Interviewer: Which surface of the target, cyclopropane-fatty-acyl-phospholipid from Alphaproteobacteria, does this 77-residue minibinder cover?

The target is MLSAARERGIELLDPAIERIASGQLNRFNTIVAFDVFEHFSISEILNRLEAAAKMLKPGGHLLLRFPNGQSPFGLQAQHGDPTHKSALSRSIFEQLIQGMPFTIVRYRAAHAICGGGIAKNIVRGLRARIRDAISRALNAIYATDIPWDPVVVLVLRRDE

The starting binder is ERPPPMTVDADGNLVVEDPAALGLTAEDVAALKAFYKEQRERVLAQPGARVVARYELPPDAAGRPKRFAHYFEGRPQ

Folding the sequences together gives this model.
Amino acid sequence: MLSAARERGIELLDPAIERIASGQLNRFNTIVAFDVFEHFSISEILNRLEAAAKMLKPGGHLLLRFPNGQSPFGLQAQHGDPTHKSALSRSIFEQLIQGMPFTIVRYRAAHAICGGGIAKNIVRGLRARIRDAISRALNAIYATDIPWDPVVVLVLRRDE
Amino acid sequence: ERPPPMTVDADGNLVVEDPAALGLTAEDVAALKAFYKEQRERVLAQPGARVVARYELPPDAAGRPKRFAHYFEGRPQ
């Protein structure tokens, strides 16, 4: 049973990670921020990237999920929520991480294949194949090599 | 083969597509999914709230600690 071990191993940290990173150096294997960073200004994102770089062990990962700013299909996810401050993309993060010990290792569709019951997994798998086929066709038409999905997960690795 | 190692499904639940890429056992995944759901539900109840939760997981094969952090944000008012 996992309950007692989870309770023992859980701690809430100051959410202003830029203030606490110096006390958490090289402590984390993975930091996950799904549906969070689009609510920050670019300067706030820079501060959190620098903090995450300090907090991650070398070889650790930062996983972000946000509306895909490189695709028109991301427009509803991005602009349908009035609290979103920043439209985010692979190319923005390539610029933001300059001088930081990060490497972008993945920028891909965020749709889940697993989760829920068996029937939901089969439907999600079919939808994923259809989305992949559409993206390949669009990339062929427009001579691009991007994910076209409305939401993406970005995986950053802390350099060794 | 292609999905990110971790994501969120349409119901807001954590999905771990490739536990091995993140050094996670099946037991680790179960613990992370339960904590993610609990913390997300608590944060969604408080508009404007921001929470960072640190999870201490059982050590890896080399005996090194495994630590994950999840950043959560409630919707602003």
């Amino acid at each position: 049973m996992l309950s007692a071990a989870r309770e023992r191993g859980i701690e809430l940290l100051d959410p202003a990670i830029e203030r606490i990173a110096s006390g958490q150096l090289n402590r984390f294997n993975t930091i996950v921020a799904f549906d969070v960073f689009e609510h920050f200004s670019i300067s706030e994102i820079l501060n959190r990237l620098e903090a995450a770089a300090k907090m991650l062990k070398p070889g650790g990962h930062l996983l972000l999920r946000f509306p895909n700013g490189q695709s028109p299909f991301g427009l509803q996810a991005q602009h349908g929520d009035p609290t979103h401050k920043s439209a985010l993309s692979r190319s923005i993060f390539e610029q933001l991480i300059q001088g930081m010990p990060f490497t972008i290792v993945r920028y891909r569709a965020a749709h889940a294949i697993c989760g829920g019951g068996i029937a939901k997994n089969i439907v999600r798998g079919l939808r994923a194949r259809i989305r992949d086929a559409i993206s390949r066709a669009l990339n062929a038409i427009y001579a691009t090599d991007i994910p076209w999905d409305p939401v993406v997960v970005l995986v950053l690795r802390r350099d060794e | 083969e292609r999905p990110p190692p971790m994501t969120v499904d349409a119901d807001g639940n954590l999905v771990v597509e490739d536990p091995a890429a993140l050094g996670l056992t099946a037991e680790d995944v179960a613990a992370l999914k339960a904590f993610y759901k609990e913390q997300r539900e608590r944060v969604l109840a408080q508009p404007g709230a921001r929470v960072v939760a640190r999870y201490e997981l059982p050590p890896d094969a080399a005996g090194r600690p495994k630590r994950f952090a999840h950043y959560f944000e409630g919707r602003p008012q």

Designer: It covers several largely hydrophobic strands and their neighbouring loops. Binder strand 3 pairs with the backbone of target E11 and L13, while strand 4 pairs with target N29, T30 and V32. The binder's N-terminal region reaches target V153, V155 and the loop from A110 to C114. Nothing here is measured in a lab: structures and outcomes are both computed predictions.

Interviewer: Each variant is compared with the parent, the best design so far. What does R2L+P5A+F35S do to the starting binder?

Designer: It is predicted to weaken binding greatly, and no reliable pose emerges. In the parent, loop residue P5 rests on target V155 and helix residue F35 on target I10, while R2 only grazes the surface. Shrinking two hydrophobic side chains may be the cost, but the effects cannot be separated.

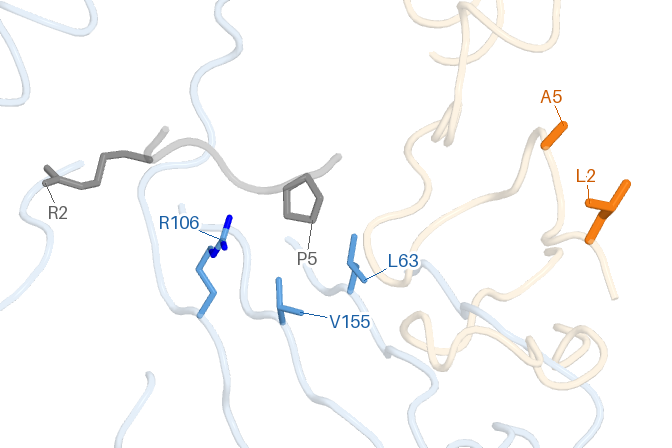
P5A and R2L are overlaid on the parent's pose near target L63, R106 and V155, with old side chains gray, new ones orange and target residues blue. Each close-up shows one of several predicted models, with close polar atoms joined by dashes; the description keeps to bonds found in a majority of the models.

Interviewer: What about P5S+E17Q+Y71H?

Designer: Predicted binding is much weaker, with no dependable placement. Besides the P5 contact, the parent has E17 hydrogen bonding to the backbone of target I113 and C114, and Y71 in strand 4 lying against target I17, A33 and V36. Serine and histidine may be too polar for their hydrophobic surroundings, though neither is tested alone.

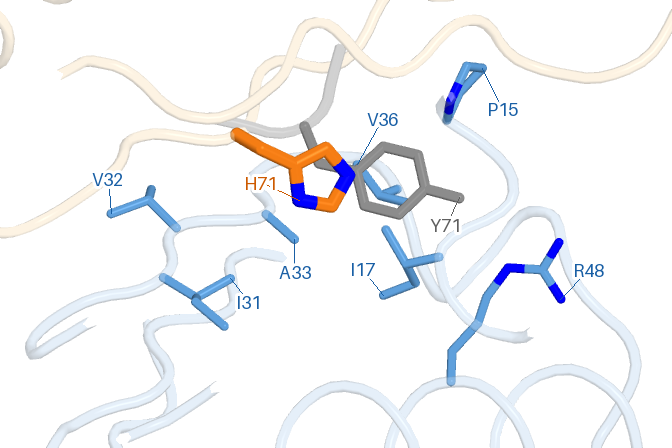
Y71H is shown with target P15, I17, A33 and V36.

Interviewer: And A69T alone, in strand 4?

Designer: This variant is predicted to bind far more weakly. Binder A69 tucks against target F28 and I31 while its backbone pairs with target T30 and V32. Threonine's branched, polar side chain probably fits badly there, although there is no trustworthy pose to confirm it.

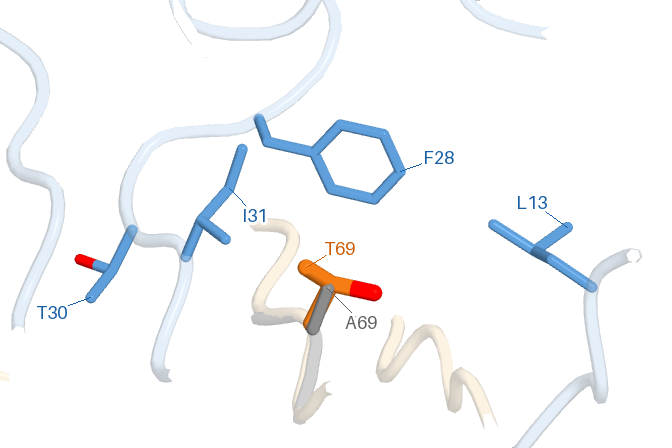
A69T appears among target L13, F28, T30 and I31.

Interviewer: How does its neighbour F68M fare?

Designer: It sharply weakens predicted binding and leaves the pose uncertain. The parent's ring lies on target T30. Flexible methionine may support strand 4 less well, but that contact hardly explains so large a loss.

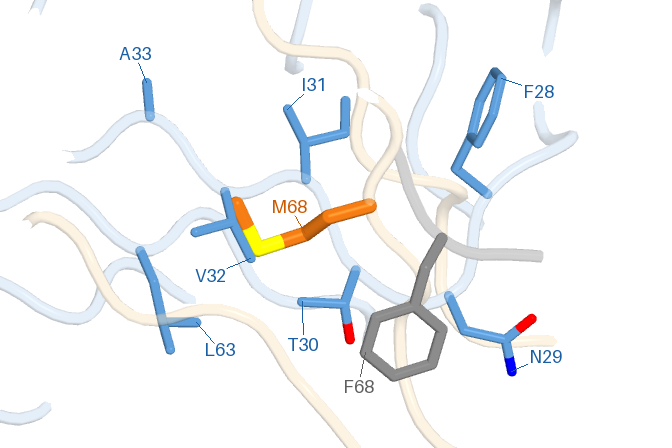
F68M is overlaid on the parent's pose beside target T30, V32 and L63.

Interviewer: What happens with P3A+R54N+A69M?

Designer: Binding is predicted to be far weaker, and the binder shifts. Position 3 leaves target I113. Position 54 gives up its strand pairing and salt bridge with target E11, moving to target D14 and P15. Binder M69 meets target A33 and V36, without the old backbone pairing. Crowding at 69 would fit the threonine result, but all three substitutions could contribute.

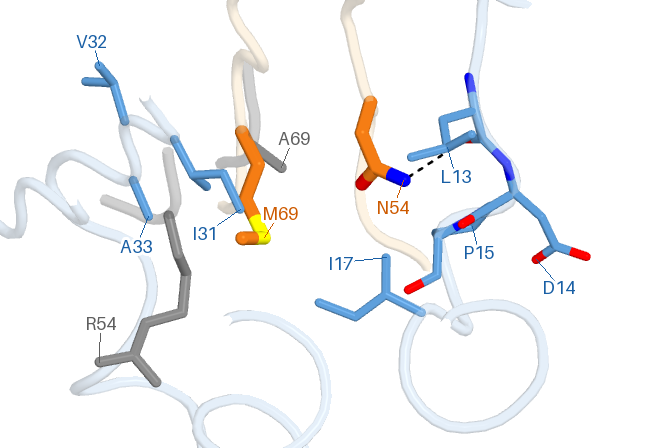
R54N and A69M are shown near target D14, P15 and A33, with the parent overlaid on the new pose.

Interviewer: What does P5L do in the N-terminal loop?

Designer: It is predicted to strengthen binding, and this variant becomes the parent. Leucine keeps proline's contact with target V155 and also reaches target H61, while binder R2 and P4 gain contacts with target R108. A longer hydrophobic side chain seems to fill this patch better.

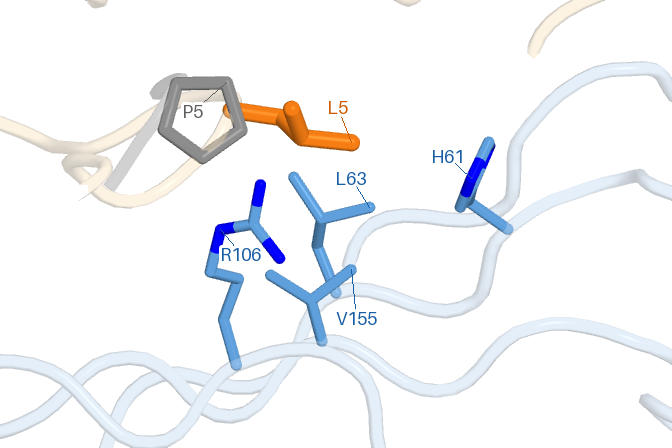
P5L is drawn with target H61, L63, R106 and V155.

Interviewer: And H70F, back in strand 4?

Designer: The variant is predicted to bind more tightly, so H70F is carried forward with P5L. Both rings touch target V32, but phenylalanine lacks histidine's polar nitrogens, which plausibly makes it a better partner for valine.

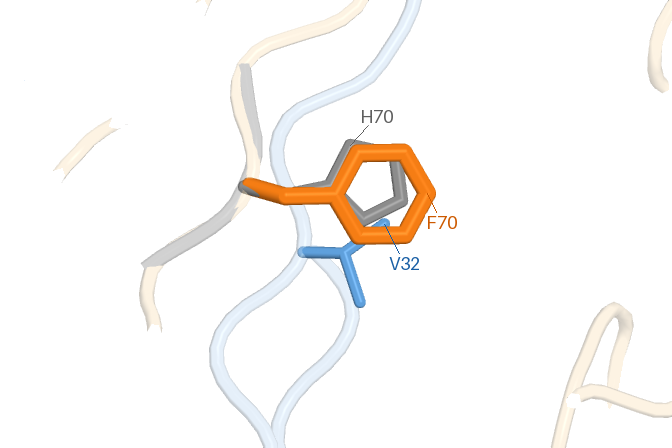
H70F is shown beside target V32.

Interviewer: How about Y55L in strand 3?

Designer: That is predicted to weaken binding severely. The parent's tyrosine lies against target G9 and I10, whereas leucine finds no lasting partner. The pose moves, and the binder's N-terminal loop loses contacts with target R106 and R108. The ring may help hold the binder in position.

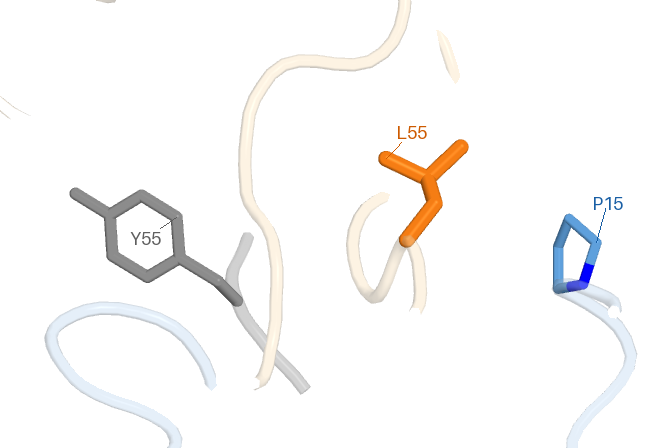
Y55L appears with target P15, with the parent overlaid on the new pose.

Interviewer: What is the effect of R2P?

Designer: Predicted binding is about the same, and the parent stays. Proline still touches target R106 and keeps a backbone hydrogen bond to target R108. Removing a positive charge beside target R106 brings no evident benefit.

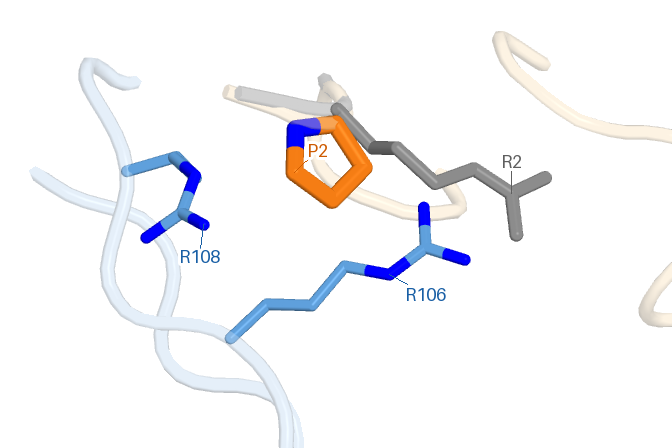
R2P is drawn beside target R106 and R108.

Interviewer: And V52N in strand 3?

Designer: It is predicted to bind more weakly. Valine touches target L13, P15 and I17. Asparagine preserves the strand pairing and adds a hydrogen bond to the backbone of target D14, but both it and binder Y71 lose target I17. The polar bond apparently cannot repay the lost hydrophobic contact.

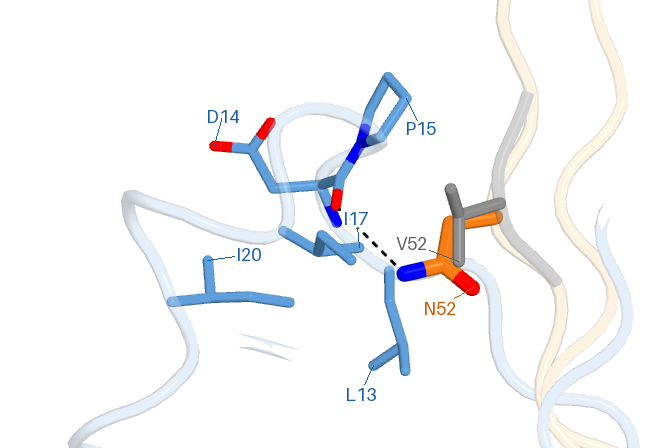
V52N is shown with target L13, D14, P15 and I17.

Interviewer: What comes of V15L+L22S+R50Q?

Designer: There is little change in predicted binding, so none is kept. In strand 2, L15 retains target C114 but loses target A112. Loop residue L22 only brushes the target, so serine has little to lose. Position 50 trades target F40 for P15. Gains and losses elsewhere may balance out.

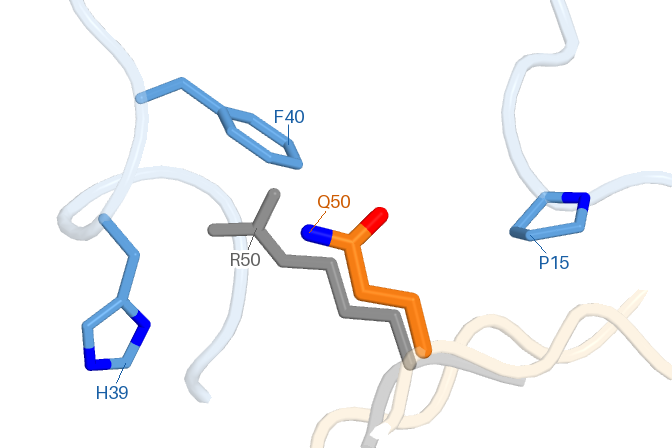
R50Q appears near target P15, H39 and F40.

Interviewer: How does E1W+V52Y+R54V compare?

Designer: Together they are predicted to strengthen binding, giving a new parent. Position 1 exchanges a salt bridge to target R108 for a hydrogen bond to target H111 and contact with target I113 and A128. Binder Y52 keeps valine's partners and adds target A33. Binder V54 retains the strand pairing and contacts with target L13 and F28, shedding both the salt bridge to target E11 and a like charge near target R27. Broader hydrophobic coverage is a plausible reason, but no single substitution can take the credit.

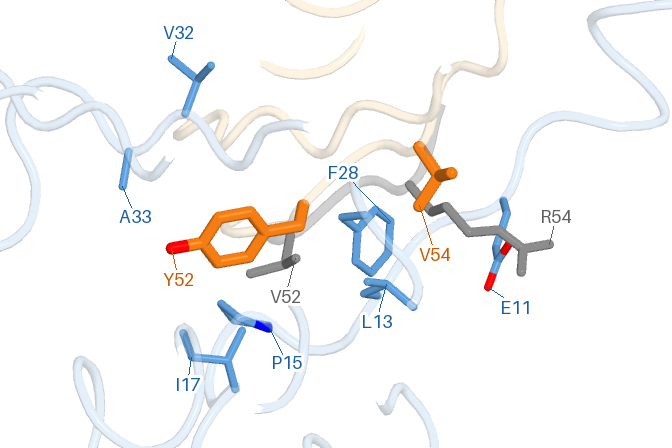
V52Y and R54V are shown among target E11, L13, I17, F28 and A33.

Interviewer: What about Y36F in helix 1?

Designer: It leaves predicted binding essentially unchanged and is not adopted. Neither ring makes a persistent contact with the target, so the hydroxyl seems to matter little.

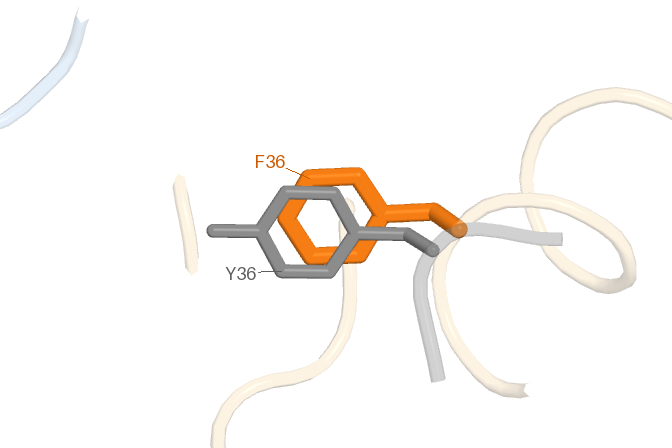
Y36F is shown with no target residue close enough to draw.

Interviewer: And R2I+R50G+A69G?

Designer: This combination is predicted to weaken binding. Binder I2 adds contact with target R106, but G50 scarcely reaches target P15, and G69 loses target F28 while keeping its backbone pairing. The glycines may cost both packing and strand rigidity, though neither is isolated here.

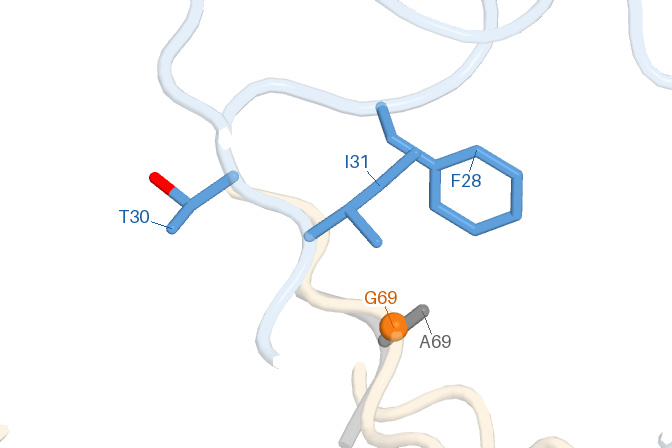
A69G is drawn with target F28, T30 and I31.

Interviewer: What does A69S do by itself?

Designer: Weaker binding is predicted. Serine keeps alanine's contact with target F28 and its backbone pairing, so the local contacts do not explain the loss. A hydroxyl may be unwelcome in this nonpolar space, which would also fit the threonine result.

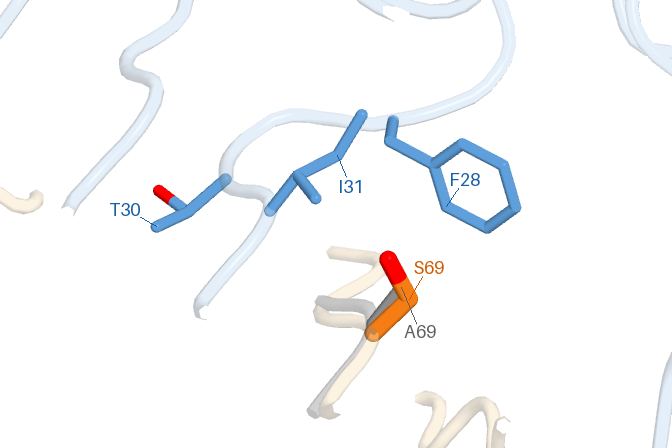
A69S is drawn with target F28, T30 and I31.

Interviewer: How does T7N+D9H+R67G turn out?

Designer: Predicted binding holds roughly level, and the parent remains. In strand 1, position 7 switches its hydrogen bond from target A110 to R65, and position 9 loses its salt bridge to target R124. In strand 4, G67 gives up contacts with target R27 and F28 but still pairs with target N29 and T30. Relief of repulsion near target R27 and K57 may offset the losses.

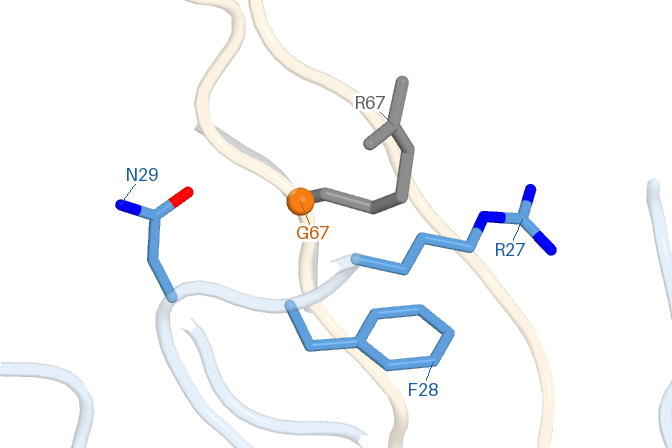
R67G appears beside target R27, F28 and N29.

Interviewer: And the loop substitution E17M?

Designer: It makes no appreciable difference to predicted binding and is not kept. Glutamate touches target I113 and C114 and hydrogen bonds to their backbone, while methionine makes no consistent contact. Those bonds may add little because water can satisfy the same groups.

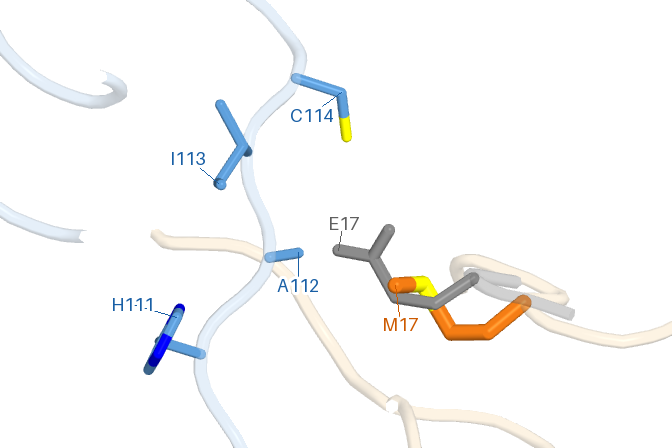
E17M is shown near target H111, A112, I113 and C114.

Interviewer: Which design is best overall?

Designer: The one carrying E1W+P5L+V52Y+R54V+H70F. It is predicted to bind far more tightly than the starting binder, with a confidently modelled interface.

Its sequence is WRPPLMTVDADGNLVVEDPAALGLTAEDVAALKAFYKEQRERVLAQPGARVYAVYELPPDAAGRPKRFAFYFEGRPQ

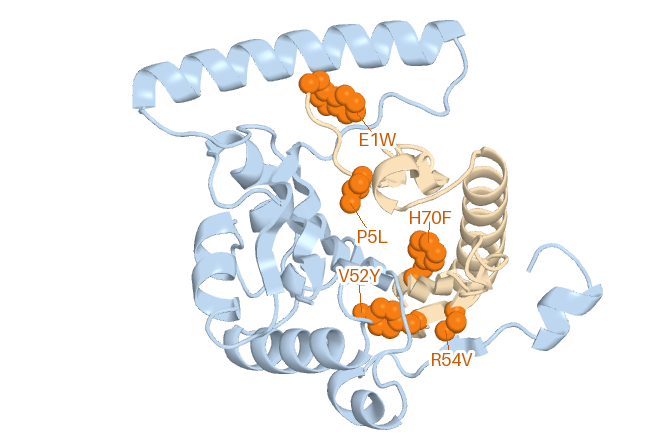
The whole final complex has the target in pale blue, the binder in pale orange and the side chains that differ from the start as orange spheres.

Interviewer: So what does this target want from a binder?

Designer: The predictions favor two strands paired with the target's backbone, carrying hydrophobic side chains sized to their sites. In binder strand 4, that means alanine at 69 against target F28, flanked by phenylalanines at 68 and 70 against target T30 and V32, with Y71 continuing the pairing. In strand 3, they favor keeping Y55 and covering target L13, P15 and I17 with a largely hydrophobic residue at 52. Y52 is favored as part of a set with V54 and W1. In the N-terminal loop, leucine at 5 suits the patch around target V155.

They disfavor larger or more polar residues at 69, asparagine at 52, and the aliphatic replacements tried at 55 and 68. Glycine at 69 is also suspect, though it appears only in combination. The charged side chains at binder positions 2, 9, 17 and 67 look replaceable, so the predictions put strand pairing and close hydrophobic fit ahead of those polar contacts.